The target is a DUF2867 domain-containing protein from Rhodoblastus.

Target sequence: MGRLQGNRAVCVAPPAACGAALPGHDFADCYEIAVAPDLDAPEAVRRIFANPPRWAAMLMDLRDALVGPFGLKPAPSTGFPVISERPDEVVLGFDDTHLDFRIVARVAGGRATLTTLVRRHNIWGRLYLAAVTPFHRRIARAFAERMA

Starting nanobody, numbered sequentially like the target: QVQLQESGGGLVAAGGSLRLSCAASGNTRFINDMGWYRQAPGKERELVASIRSGGNTNYADSVKGRFTISRDNAKNTVYLAMASLKPEDTAVYYCAAATGLRIRSGPLRAEEYDYWGQGTQVTVSS

The two are predicted to dock like this:
């Protein structure tokens, strides 16, 4: 069975319910895509990580290589811990010295949303987010489309 | 909590074959990365092969063309088919799995795997 043609993620307002995943966030964006009505959020998330686009994986490897020397003992943030899991919503993310972030995947009514929330702690977190925001938008859209 | 159970190790003559299995049980919904490592006496643990749930594989140079990793996502089981075995392949073989959700172009580092099996001995006699 073929994939729906022309199915693209669109930038939409973040769902109001997502704010609880990171109180005090100072950045949010959201991408929405049409999905099969029986899709649940854990499967949508699994699809993002099972076979990501090569360009996105290479950008994440580059990011990790550039920020790794500035980290201490823990490995760089190369993974996304699952914070909560429900059939209609999965929340991923972690807290870091420079910023905290969450990725919230929600599914309902044949639609899925992928919301990114960030709370910046210092000037370095602000500079980092500003520098990567254009790349983030491309990555977030691509990840949202992987949920379909 | 994930538990890994290896099987299929043993003694085999050089040039022979073995097939290792590793079944994952427990909360396996977000296991996207599984692999096989080995450790010979006096040596560091090294990657043998890894596989993602999407099918992408990676092999150590020393086993390319001889070993094949495969995965049954429905059973959360990973297999290592080992052919043309050499005495140098003698080691304890460990199954590893990661439940963190990661986006990487290459294999995970050993410290990024969250769960490890007890190991199964493979001995290749000359």
């Amino acid at each position: 069975m073929g994939r729906l043609q022309g199915n693209r993620a669109v930038c939409v307002a973040p769902p109001a319910a997502c704010g609880a995943a990171l109180p005090g966030h100072d950045f949010a964006d959201c991408y929405e895509i049409a999905v099969a009505p029986d899709l649940d959020a854990p499967e949508a998330v699994r699809r993002i990580f099972a076979n990501p686009p090569r360009w996105a994986a290479m950008l994440m490897d580059l990011r990790d290589a550039l920020v790794g020397p500035f980290g201490l003992k823990p490995a760089p943030s190369t993974g996304f811990p699952v914070i909560s899991e429900r059939p209609d919503e999965v929340v991923l993310g972690f807290d870091d010295t420079h910023l905290d972030f969450r990725i919230v995947a929600r599914v309902a009514g044949g639609r899925a949303t992928l919301t990114t929330l960030v709370r910046r702690h210092n000037i370095w977190g602000r500079l980092y987010l500003a520098a990567v925001t254009p790349f983030h938008r491309r990555i977030a859209r691509a990840f949202a489309e992987r949920m379909a | 909590q994930v538990q890994l159970q290896e099987s299929g190790g043993g003694l085999v003559a050089a040039g022979g074959s073995l097939r290792l299995s590793c079944a994952a049980s427990g909360n396996t919904r977000f296991i996207n990365d599984m692999g096989w490592y080995r450790q010979a006496p006096g040596k560091e643990r090294e990657l043998v092969a890894s596989i993602r749930s999407g099918g992408n594989t990676n092999y150590a140079d020393s086993v390319k063309g001889r070993f094949t990793i495969s995965r049954d996502n429905a059973k959360n089981t990973v297999y290592l088919a080992m052919a043309s075995l050499k005495p140098e392949d003698t080691a304890v073989y460990y199954c590893a799995a990661a439940t963190g959700l990661r986006i990487r172009s290459g294999p995970l580092r050993a410290e990024e795997y969250d769960y490890w099996g007890q190991g199964t001995q493979v001995t290749v006699s000359s």

All structures and binding effects described here are computed predictions rather than measurements.

Round 1. What happens when the binder's Ser53 goes to Asp in CDR2, with Gly100 to Thr and Leu101 to Phe in CDR3? Ser53 grazes target Arg46 and Ala50, Gly100 has no stable contact, and Leu101 rests against target Phe49 and Leu92, with a backbone hydrogen bond to Phe80.

Result: Predicted affinity increases, and this becomes the best design so far. Asp53 forms a salt bridge with target Arg46, Thr100 lies along the target's Thr78–Phe80 loop, and Phe101 additionally reaches target Val45 and Val82. Charge pairing and fuller hydrophobic packing may both contribute.

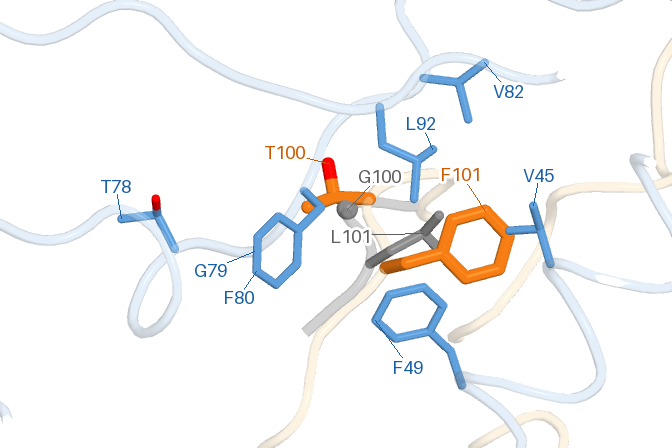
Leu101 to Phe and Gly100 to Thr near target Phe49 and Phe80, with old side chains gray, new ones orange and target residues blue. Each close-up shows one of several predicted models, with close polar atoms joined by dashes; some don't hold up in repeat predictions, and the text doesn't count them.

Round 2. How does the binder respond to Asp53 to Asn and Gly54 to Pro? Asp53 pairs with target Arg46, and Gly54 makes a backbone hydrogen bond to target Ala50.

Result: The pair is predicted to be harmless but no improvement, so it is not kept. Proline, lacking a backbone NH, loses the Ala50 bond, and the salt bridge goes too. New hydrogen bonds from Asn53 to target Asn51 and the Ala50 backbone may compensate.

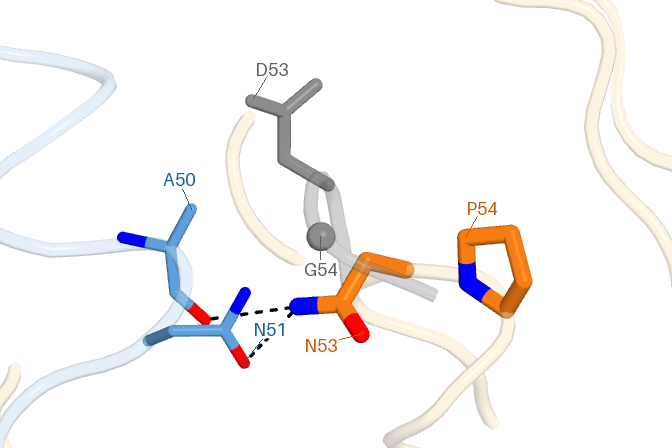
Asp53 to Asn and Gly54 to Pro, superimposed beside target Ala50 and Asn51.

Round 3. What follows from Phe101 to Ile and Ile103 to Met? Binder Phe101 sits among target Val45, Phe49, Val82 and Leu92, while Ile103 contacts target Ala56, Met60, Phe80 and Phe143.

Result: The modelled interaction gets much weaker, with no reliable placement of the binder. Both replacements are hydrophobic, suggesting that shape also matters here.

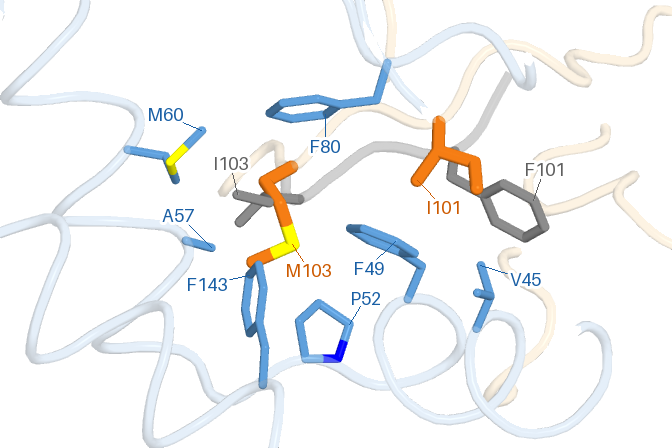
Ile103 to Met and Phe101 to Ile near target Phe49, Met60 and Phe80.

Round 4. What about Phe101 to Leu with Arg104 to Asn? Binder Phe101 occupies its hydrophobic patch, and Arg104 forms salt bridges with Asp61 and Asp64 on a target helix, close to the like-charged Arg63.

Result: Predicted affinity is about the same, and the best design so far stands. Leu101 retains its contacts except Val45. Asn104 hydrogen-bonds to both target aspartates and touches Met60, so a neutral polar group can apparently replace the charge.

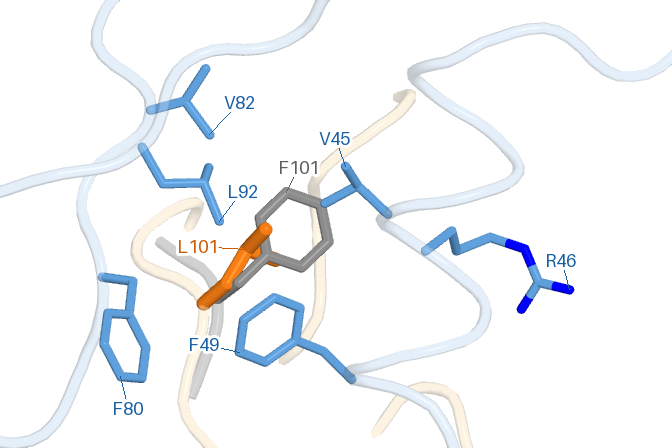
Phe101 to Leu among target Val45, Phe49, Val82 and Leu92.

Round 5. What is the effect of Phe101 to Asp and Ile103 to Asp? These binder residues meet nonpolar target side chains, including Phe49 and Met60 respectively.

Result: The mutations are predicted to be very harmful, and no dependable pose emerges. Burying carboxylates here would probably cost them their water without supplying charged partners.

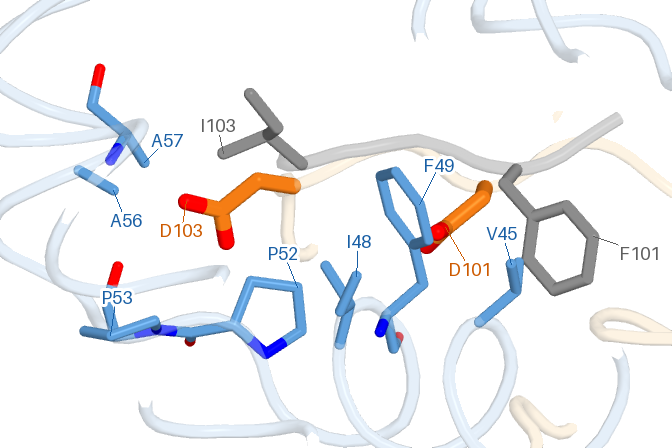
Phe101 to Asp and Ile103 to Asp, overlaid near target Val45, Phe49 and Ala56.

Round 6. How do Arg29 to His and Arg104 to Leu fare? Binder Arg29, in CDR1, pairs with target Asp40 and leans on Pro42, while Arg104 pairs with target Asp61 and Asp64.

Result: Predicted affinity decreases sharply, leaving the pose uncertain. Histidine is shorter and mostly neutral, and leucine's side chain cannot hydrogen-bond as Asn104 does, so both acidic sites may lose their partners.

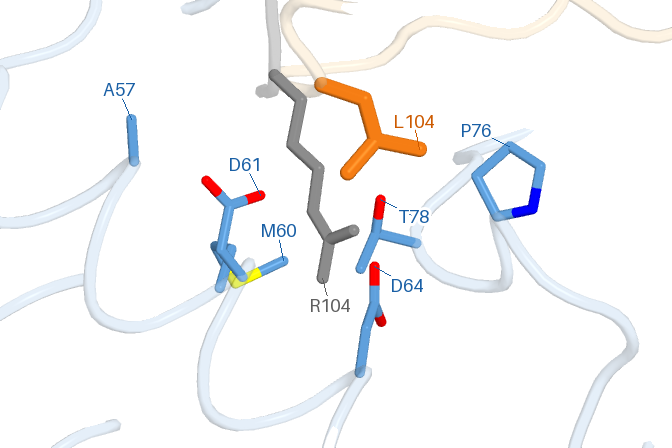
Arg104 to Leu near target Met60, Asp61 and Asp64.

Round 7. What do Asp53 to Gln and Phe101 to Val do? Binder Asp53 pairs with target Arg46, and Phe101 spans the patch from target Val45 to Leu92.

Result: The modelled interaction gets weaker, and the binder cannot be placed with confidence. Since neutral Asn53 is tolerated in round 2, valine's short reach is a plausible cause, though glutamine may contribute.

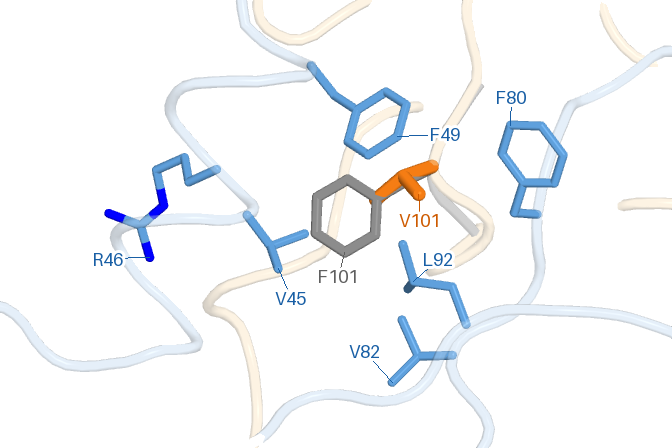
Phe101 to Val near target Val45, Phe49 and Leu92.

Round 8. What comes of Asn27 to Tyr in CDR1 and Thr99 to Val in CDR3? Binder Asn27 hydrogen-bonds to Glu85 on a target strand, and Thr99 only brushes target Val82.

Result: The pair is predicted to be helpful and is carried forward. Tyr27 keeps the hydrogen bond and also packs against Glu85. Val99 makes no lasting contact, but binder Phe101 gains a backbone bond to target Thr78. The added ring or a shift in CDR3 could be responsible.

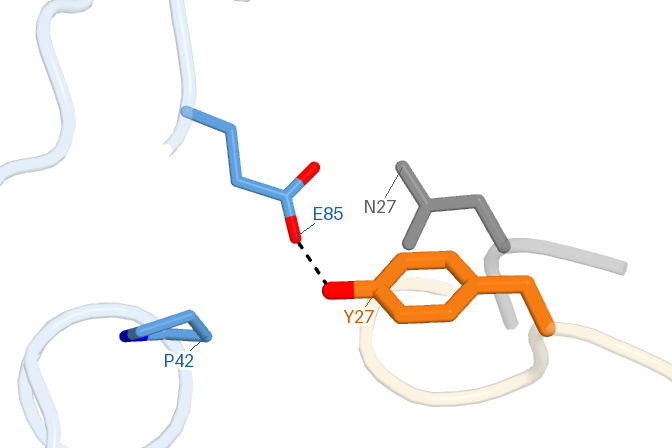
Asn27 to Tyr beside target Pro42 and Glu85.

Round 9. What happens with Arg29 to Ser and Glu112 to Met? Binder Arg29 engages target Asp40 and Pro42, while Glu112, in CDR3, hydrogen-bonds to target Ser77 and touches Thr78.

Result: Predicted affinity decreases greatly, and no trustworthy pose is found. Serine cannot form the salt bridge and methionine is a poor hydrogen-bond partner, so either loss could matter.

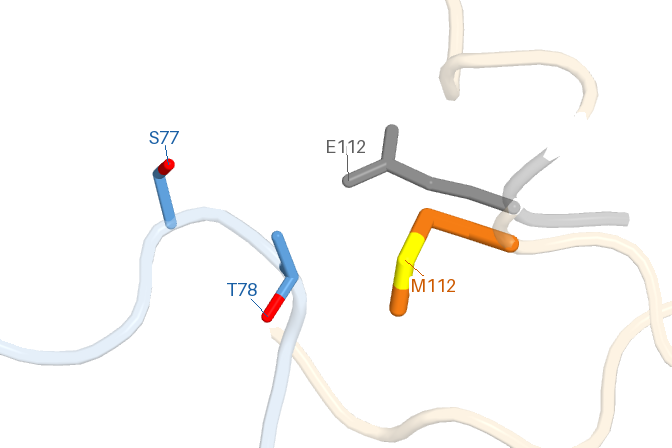
Glu112 to Met beside target Ser77 and Thr78.

Round 10. How does the binder fare with Asn58 to Tyr in CDR2 and Gly106 to Leu in CDR3? Neither original residue touches the target consistently.

Result: The modelled interaction gets much stronger, making this the best design so far. Neither new side chain has a stable target contact, and nearby contacts merely shuffle, so the interface does not explain the gain. Replacing a flexible glycine might steady CDR3, but that is conjecture.

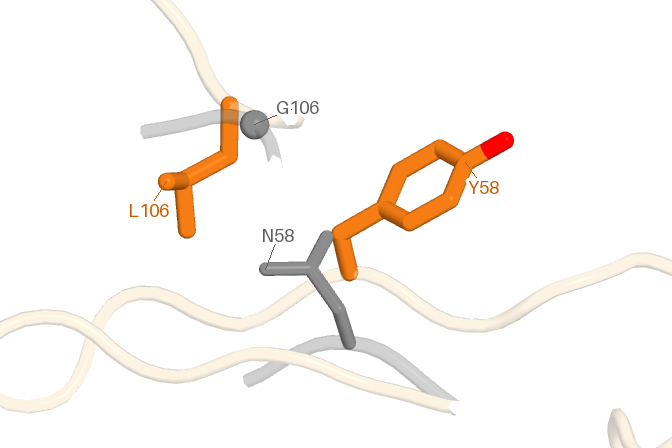
Asn58 to Tyr and Gly106 to Leu, with no target residue near enough to draw.

Round 11. What follows from Asn32 to Pro and Arg102 to Lys? Binder Asn32, in CDR1, skims target Phe49 and Ala50, and Arg102 rests on target Gly79.

Result: This combination is predicted to be very harmful. Lys102 hydrogen-bonds to the backbone of target Thr78, but Pro32 has no steady contact, Arg29 loses target Asp40 and Pro42, and Phe30 also loses Pro42. Proline may distort CDR1, pulling these binder residues away.

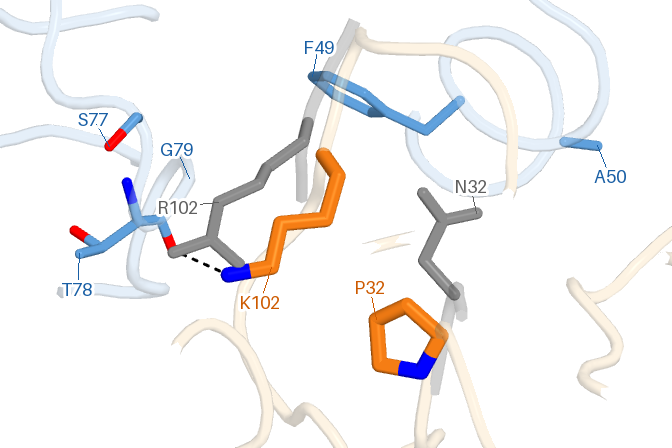
Arg102 to Lys and Asn32 to Pro near target Thr78, Gly79 and Phe49.

Round 12. What is the effect of Thr100 to Leu, Arg104 to Asn and Ser105 to Lys? Binder Thr100 lies along target Gly79–Pro81, Arg104 pairs with target Asp64, and Ser105 hydrogen-bonds to target Asp61 through both backbone and side chain.

Result: Predicted affinity decreases steeply, and the binder docks differently. Leu100 now meets target Val45, while Asn104 and Lys105 have no stable partners. Asn104 is tolerated in round 4, so suspicion falls more on the bulkier residues at 100 and 105.

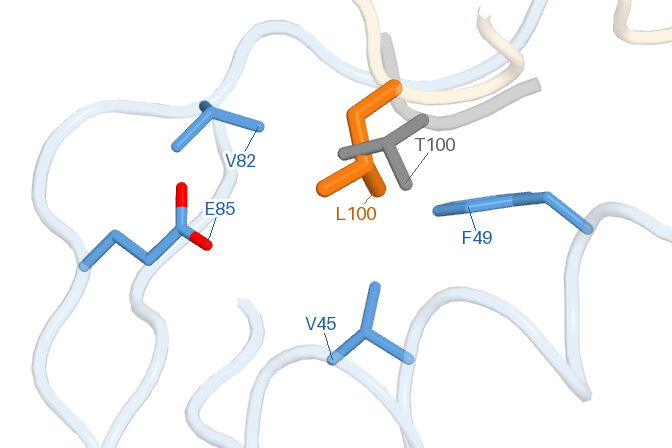
Thr100 to Leu, superimposed near target Val45, Phe49 and Val82.

Round 13. What about Phe30 to Tyr and Asn32 to Tyr? Binder Phe30 nestles among target Pro42, Val82, Glu85 and Val90, while Asn32 lightly touches target Phe49 and Ala50.

Result: The modelled interaction gets far weaker, with no convincing pose. A hydroxyl at 30 may suit the largely nonpolar site poorly, or a ring at 32 may crowd the target helix.

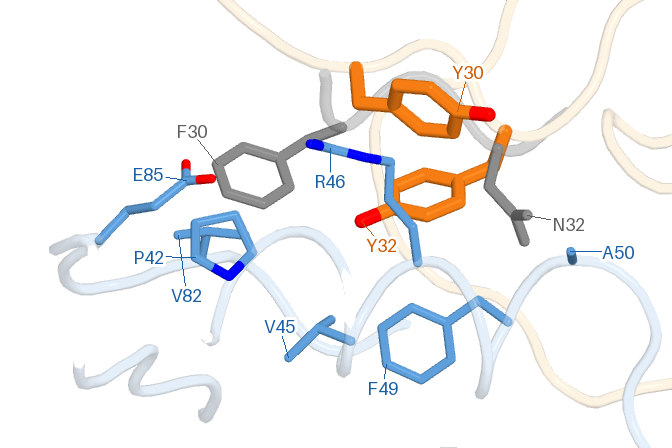
Phe30 to Tyr and Asn32 to Tyr near target Pro42, Phe49 and Val82.

Round 14. What do Asn32 to Arg, Asp53 to Asn and Phe101 to Ile do together? Binder Asn32 grazes target Phe49 and Ala50, Asp53 contacts target Arg46 and Ala50, and Phe101 fills its hydrophobic patch.

Result: They are predicted to be very harmful, and the placement is unreliable. Arg32 would bring positive charge toward target Arg46 just as the acidic partner disappears. Ile101, also present in round 3, may fit badly too.

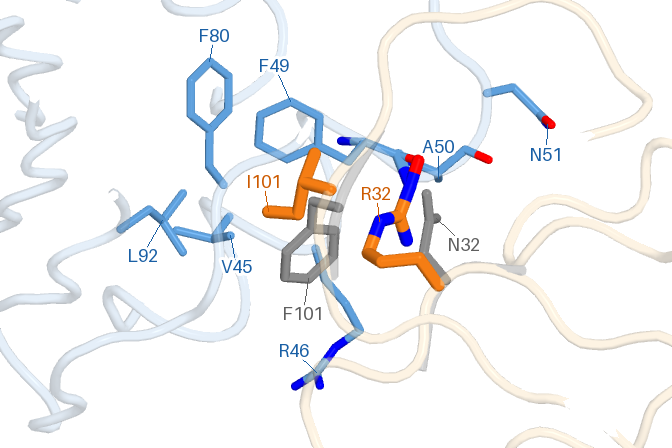
Phe101 to Ile and Asn32 to Arg near target Arg46, Phe49 and Leu92.

Round 15. How do Phe101 to Gly and Ile103 to Val fare? Both binder residues contact target Phe49, with Phe101 extending toward Leu92 and Ile103 toward Met60 and Phe143.

Result: Predicted affinity decreases markedly, and no credible pose remains. Removing one side chain and shortening the other probably leaves the hydrophobic surface underfilled.

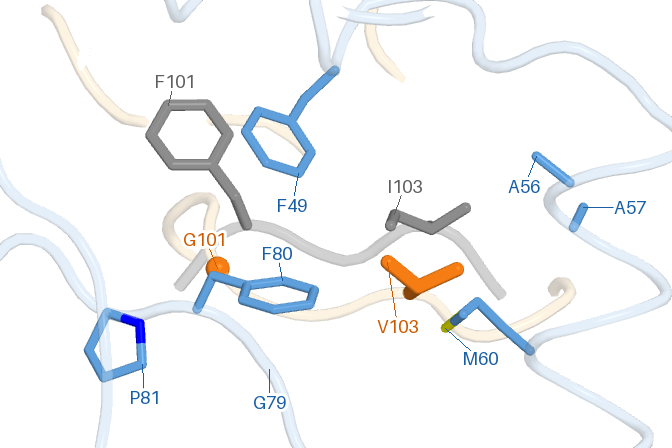
Ile103 to Val and Phe101 to Gly, overlaid near target Phe49, Met60 and Phe80.

Round 16. What happens with Thr100 to Ile and Phe101 to Leu? Binder Thr100 follows target Gly79–Pro81, and Phe101 contacts target Val45, Phe49, Val82 and Leu92.

Result: The pair is predicted to be harmless, without a gain, and is not kept. Ile100, branched like threonine, preserves the loop contacts. Leu101 loses both valines, but binder Phe30 picks up Val45, perhaps compensating.

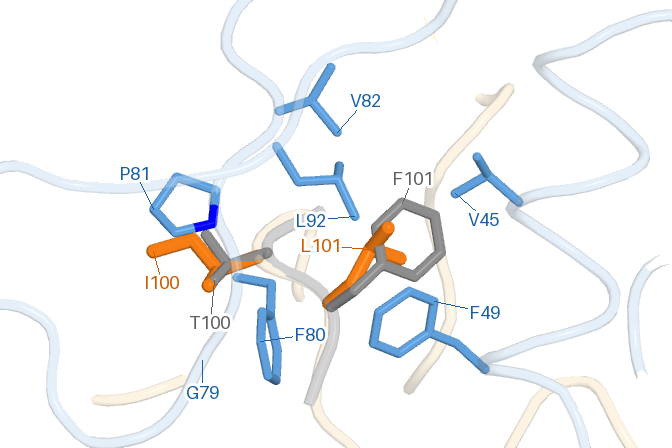
Phe101 to Leu and Thr100 to Ile near target Phe49 and Gly79–Pro81.

Round 17. What comes of Arg29 to His, Asp53 to Leu and Thr100 to Ala? Binder Arg29 and Asp53 form salt bridges with target Asp40 and Arg46 respectively, and Thr100 contacts target Gly79–Pro81.

Result: The modelled interaction gets weaker. His29 keeps target Pro42 and gains hydrogen bonds with Glu85 and Arg46, and Leu53 still touches Arg46 and Ala50. However, both salt bridges vanish and Ala100 loses target Phe80, which together probably outweigh the gains.

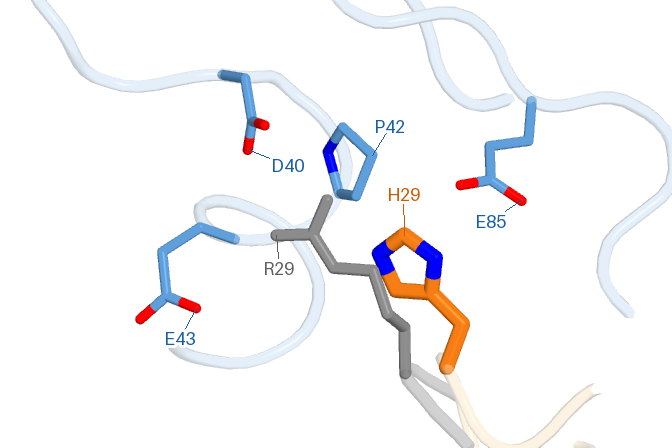
Arg29 to His near target Asp40, Pro42 and Glu85.

The best design overall comes from round 10 and carries Asn27 to Tyr, Ser53 to Asp, Asn58 to Tyr, Thr99 to Val, Gly100 to Thr, Leu101 to Phe and Gly106 to Leu. Its predicted binding is much stronger than the starting nanobody's, with moderate confidence in the interface.

Final sequence: QVQLQESGGGLVAAGGSLRLSCAASGYTRFINDMGWYRQAPGKERELVASIRDGGNTYYADSVKGRFTISRDNAKNTVYLAMASLKPEDTAVYYCAAAVTFRIRSLPLRAEEYDYWGQGTQVTVSS

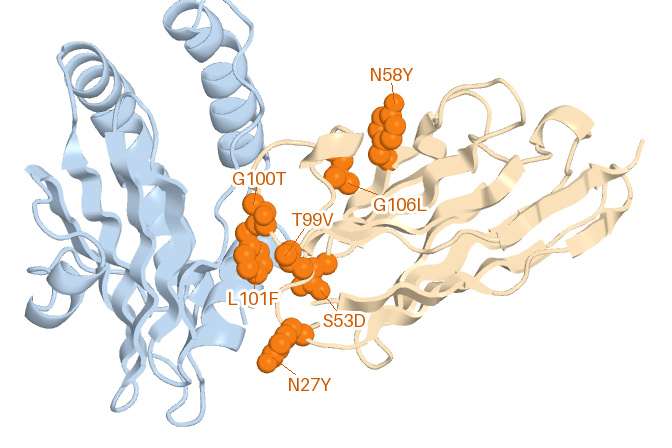
The final complex, with the target pale blue, the binder pale orange and mutated side chains as orange spheres.

The predictions favor a hydrophobic center: binder Phe or Leu at 101 and Ile at 103 around target Phe49, Phe30 between target Pro42 and Val90, and Thr or Ile at 100 along target Gly79–Pro81. Around it they favor polar partners: binder Arg29 for target Asp40, Asp53 for Arg46, and Arg104 and Ser105 for Asp64 and Asp61, with Asn tolerated at 53 or 104 in some combinations. Binder Tyr27 with Val99, and Tyr58 with Leu106, are favored as pairs, the latter for unclear reasons.

Every round combines mutations, so individual effects remain inferences. With that limit, the predictions argue against charged, small or beta-branched residues at binder position 101, against replacing Ile103 or Arg29, and against proline or bulky side chains at 32.